Researcher: The target is a DUF6665 family protein from Rhizobium: MLKGRHLGRQGRRAEAALAKLAAWSSDNHHQIDRTTLLDDASQAVWALFIQREICGLRNNREVIDRYQIPGEVLVRLGATRR

The starting minibinder is: MEEESAEEIFDKIIELAQELAQEFGLDPDTYEEYAEAFKESFDRTVREIEKKNSSSEAKREVQEKFRTQFRIIKNILEQLR

All structures and binding outcomes here are computed rather than measured.

What does I76S, in the binder's third helix, do to binding?

Modeller: It is predicted to weaken binding greatly. Ile76 rests against the target's Phe49, and with serine the binder has no reliable modelled placement. A small polar residue probably cannot cover that aromatic ring. The starting design remains the parent.

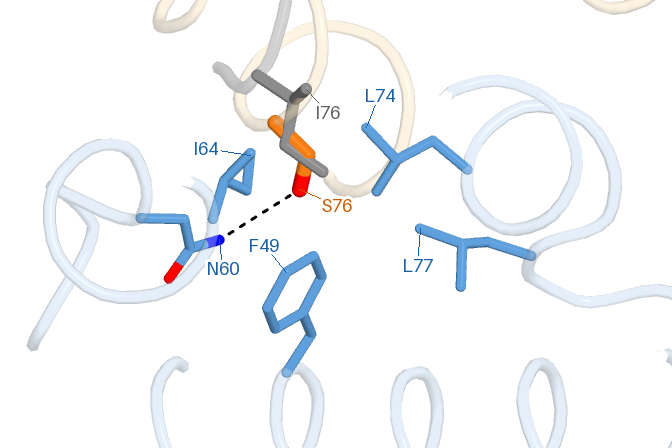
I76S, with the old side chain gray, the new one orange, and target residues Phe49, Asn60, Ile64, Leu74 and Leu77 blue. Throughout, dashed lines are the polar contacts of just the one model drawn; only those that persist from model to model count as bonds in the text.

Researcher: Is binding preserved, improved or reduced following R44F, R71L and Q79M together?

Modeller: Reduced, in the prediction, so the parent stays. In helix 2, Phe44 loses arginine's hydrogen bond to the target's Thr80. In helix 3, Leu71 loses the salt bridge to target Glu53. Met79 still touches target Arg61, but lacks glutamine's side-chain bonds to the target backbone. Any of these polar losses could be responsible.

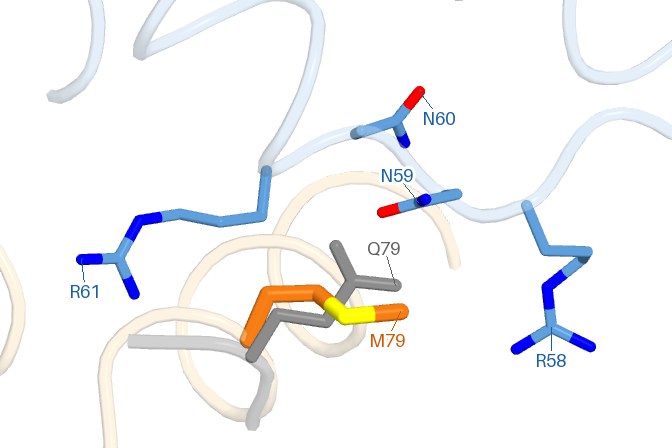
Q79M beside target residues Arg58, Asn59, Asn60 and Arg61.

Researcher: How would you rate E23L, in helix 1?

Modeller: Most likely beneficial for predicted binding, and this becomes the parent. Neither side chain makes lasting contact with the target. Elsewhere, binder Ile73 now meets target Leu77, and binder Leu80 meets target Ile64, so the effect may be indirect.

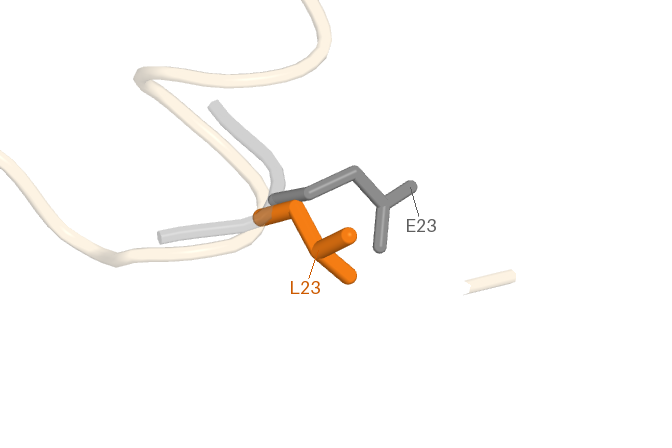
E23L, with no target residue near enough to draw.

Researcher: What do F38V, I76Q and Q79M do to binding?

Modeller: They are predicted to weaken it severely and are dropped. In the parent, Phe38 in helix 2 covers the target's Val75, Arg76 and Ala79, Ile76 touches its Phe49, Asn60 and Ile64, and Gln79 bonds to its backbone. The mutant has no dependable docked arrangement. A polar residue at binder position 76 is again suspect, though it is not isolated here.

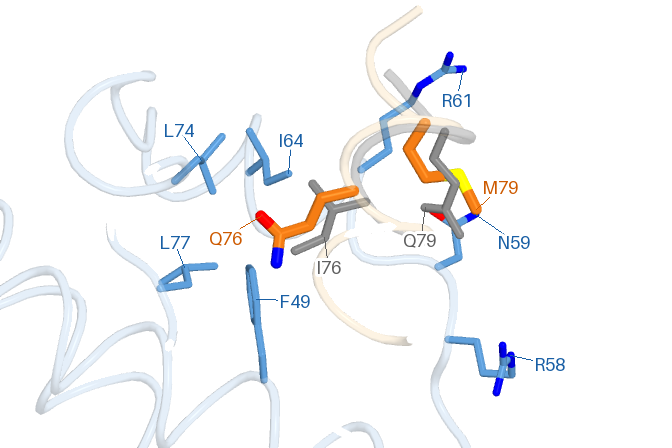
Q79M and I76Q among target residues Phe49, Arg58, Asn59, Arg61, Ile64, Leu74 and Leu77.

Researcher: Is binding preserved, improved or reduced with F24Y, Q69A and L80F?

Modeller: Sharply reduced, as modelled, so none is kept. Tyr24 in helix 1 and Phe80 in helix 3 retain their predecessors' contacts. Ala69, in helix 3, still touches target Trp46 but loses Gly78 and the hydrogen bond to Leu77's backbone. Binder Phe38 and Arg44 also lose contacts. Losing glutamine's amide is a plausible cause, but the mutations cannot be separated.

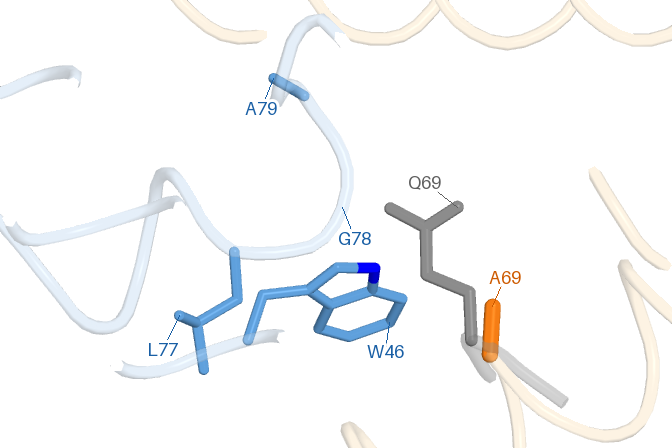
Q69A near target residues Trp46, Leu77, Gly78 and Ala79.

Researcher: Rate the combination A17V, F38Q and I73L.

Modeller: Probably beneficial for computed binding, and all three enter the parent. Val17, in helix 1, sits against target Val75, which alanine only grazed. Gln38 trades phenylalanine's packing for a hydrogen bond to Val75's backbone, while Leu73 in helix 3 keeps the contact with target Leu77. Both added nonpolar contact and backbone bonding could help, so no single mutation earns the credit.

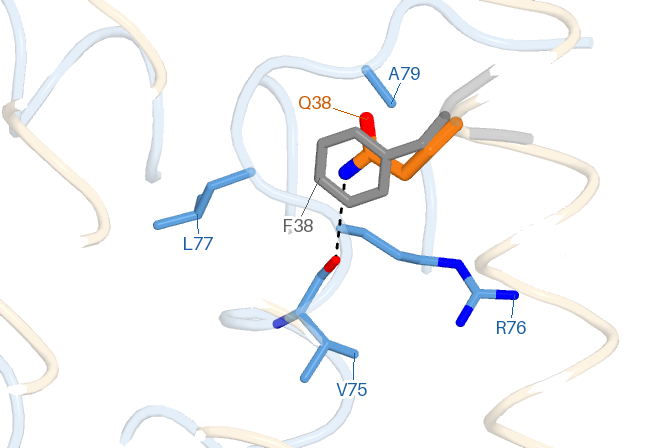
F38Q alongside target residues Val75, Arg76, Leu77 and Ala79.

Researcher: What happens to binding with S41T, R44Q and I72R?

Modeller: It is expected to weaken greatly, and the parent stands. In helix 2, Thr41 and Gln44 lose the hydrogen bonds that serine and arginine make to target Thr80. In helix 3, Arg72 gains a salt bridge to target Glu53 and keeps Trp46 and Ile50, but loses Phe49. Binder Gln69 also lets go of target Trp46 and Leu77. The new charge pair apparently cannot offset these losses.

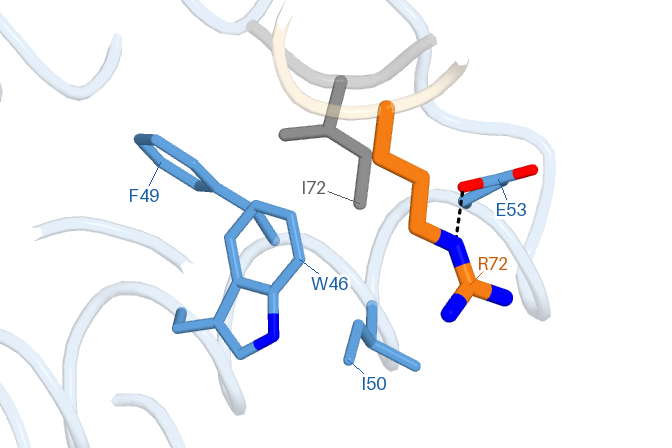
I72R facing target residues Trp46, Phe49, Ile50 and Glu53.

Researcher: Is binding preserved, improved or reduced following N75A, in helix 3?

Modeller: Preserved, according to the prediction, and the parent is unchanged. Asn75 only brushes target Asn60 in this parent, as does alanine, so the amide seems to contribute little.

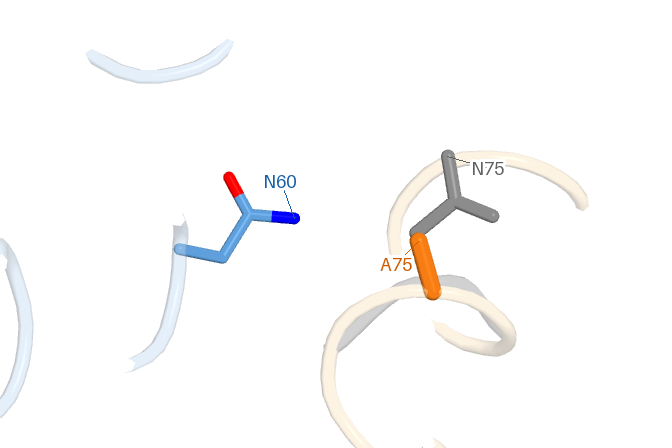
N75A next to target Asn60.

Researcher: How do you rate R44S?

Modeller: Likely harmful to predicted binding, so it is discarded. Arg44 hydrogen-bonds to the target's Thr80 and the backbone of Thr80 and Arg81. Serine makes no lasting contact, presumably being too short. Phenylalanine and glutamine also lost this connection, which suggests that both reach and hydrogen-bond donors matter.

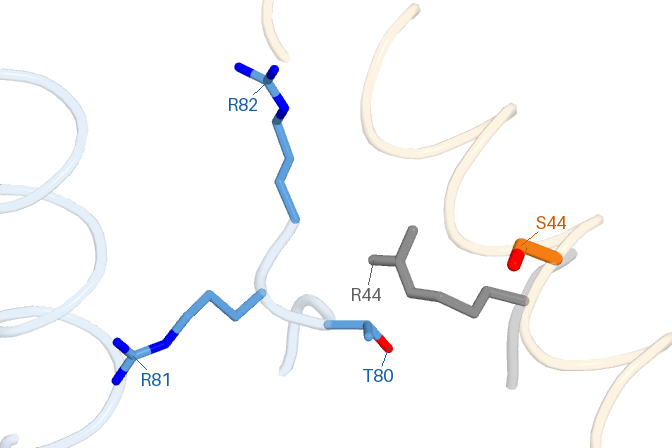
R44S by target residues Thr80, Arg81 and Arg82.

Researcher: What does L73A do to binding?

Modeller: It weakens predicted binding dramatically, and Leu73 stays. Leucine nestles against target Leu77, whereas alanine falls out of contact. Isoleucine also reached that residue, so the site appears to need a sizeable aliphatic side chain.

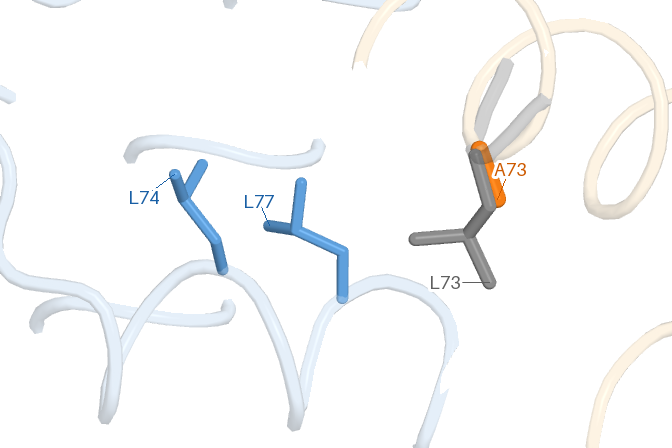
L73A near target residues Leu74 and Leu77.

Researcher: Is binding preserved, improved or reduced after F24N?

Modeller: Preserved in the model, with no change of parent. Phe24 lies against the target's Gly71 and Leu74, while asparagine keeps only Gly71. The aromatic ring seems dispensable despite its contacts.

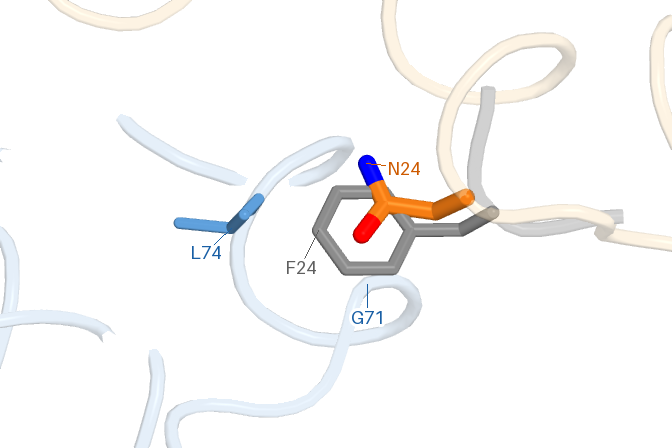
F24N beside target residues Gly71 and Leu74.

Researcher: Rate R71Y.

Modeller: Most likely neutral for computed binding, and it is not adopted. Tyrosine gives up the salt bridge to target Glu53 and finds no stable partner. That bridge may be worth little, perhaps because water competes for both charges.

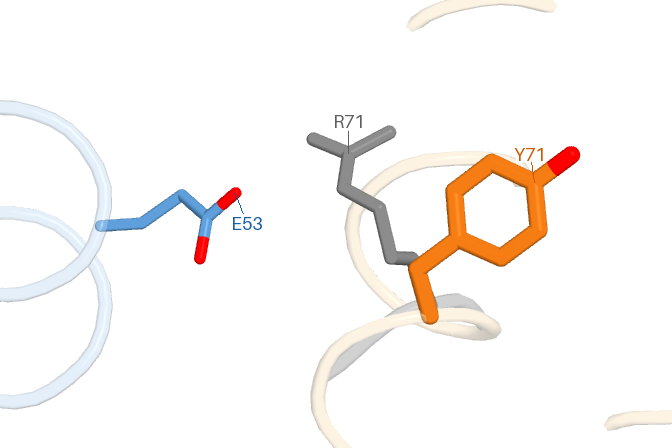
R71Y opposite target Glu53.

Researcher: What does Q38K do to binding?

Modeller: It is predicted to weaken it, so Gln38 remains. Lysine bonds to the target backbone at Leu77 instead of Val75. Meanwhile, binder Gln69 loses its own bond to that Leu77 backbone, and binder Arg44 loses one to target Thr80. Lysine may be disturbing the neighbouring hydrogen bonds.

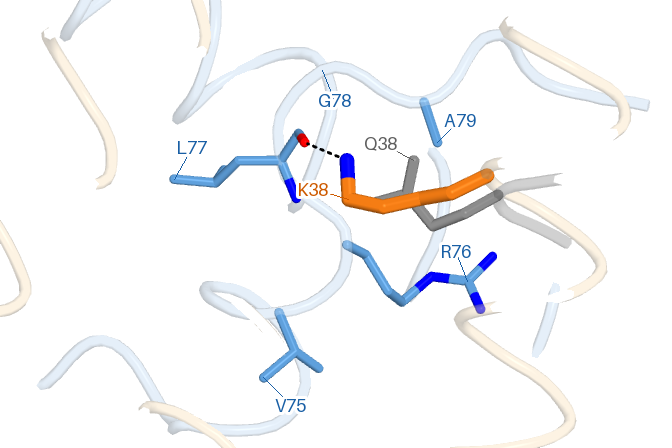
Q38K along target residues Val75, Arg76, Leu77, Gly78 and Ala79.

Researcher: Is binding preserved, improved or reduced with T68V, in helix 3?

Modeller: Preserved, as computed, and the parent stays. Threonine only skims the target's Trp46, Ile50 and Glu53, and the similarly sized valine skims the first two. Exchanging a hydroxyl for a methyl probably matters little at such a loose contact.

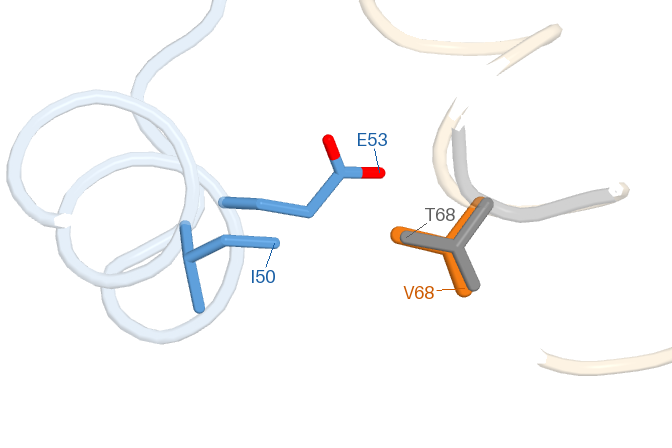
T68V near target residues Ile50 and Glu53.

Researcher: How would you rate Y34A, in helix 2?

Modeller: Likely beneficial for predicted binding, and it joins the parent. Alanine keeps tyrosine's contact with target Val75, while binder Leu26 newly reaches target Gly71 and binder Thr30 reaches target Glu72. Removing the bulky ring may let this region settle closer.

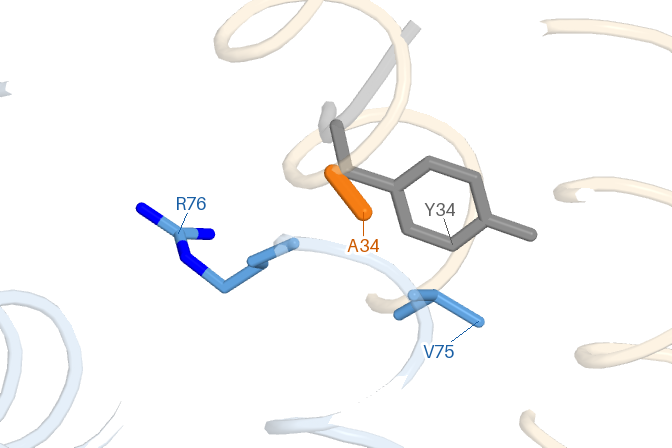
Y34A beside target residues Val75 and Arg76.

Researcher: What do E8Q, A35I and T45L do to binding?

Modeller: Nothing notable; predicted binding holds steady, and they are not kept. Position 8 in helix 1 and position 35 in helix 2 make no sustained target contact before or after. Leu45, also in helix 2, loses only threonine's faint touch on target Thr80.

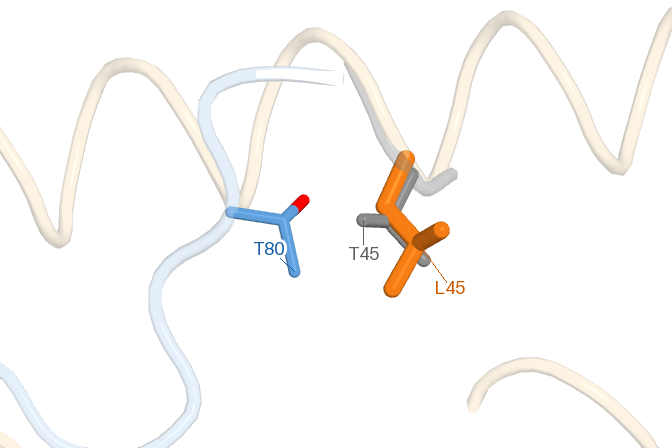
T45L near target Thr80.

Researcher: Which design is best overall?

Modeller: The one carrying A17V, E23L, Y34A, F38Q and I73L. Its interface is confidently modelled, and its predicted binding is far better than the starting design's.

Its sequence is: MEEESAEEIFDKIIELVQELAQLFGLDPDTYEEAAEAQKESFDRTVREIEKKNSSSEAKREVQEKFRTQFRILKNILEQLR

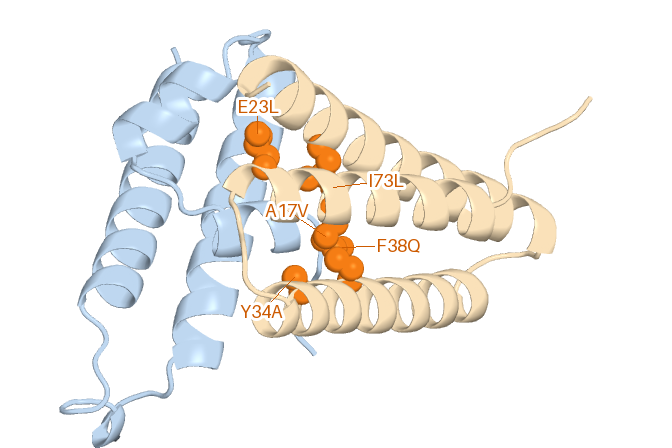
The final complex, with the target pale blue, the binder pale orange, and side chains that differ from the start as orange spheres.

Researcher: What does this target want from a binder?

Modeller: The predictions favor sizeable aliphatic side chains on the binder's third helix, most clearly Ile76 against target Phe49 and Ile64, and Leu73 against target Leu77. Ile72, on target Trp46 and Ile50, probably belongs with them. Around target Val75, they favor a small residue at binder position 34, with Val17 as a possible helper.

They also favor hydrogen bonds along the target's stretch from Val75 to Thr80, supplied by binder Gln38, Ser41, Arg44 and Gln69, and from binder Gln79 to the backbone around target Asn60. The evidence for Ser41, Gln69, Ile72 and Gln79 comes only from combined mutations. Binder Leu23 helps without direct contact, while positions 24, 68, 71 and 75 tolerate the single substitutions tried.

The changes they disfavor are shrinking Leu73, making position 76 polar, shortening Arg44, and placing lysine at 38 or keeping a bulky tyrosine at 34.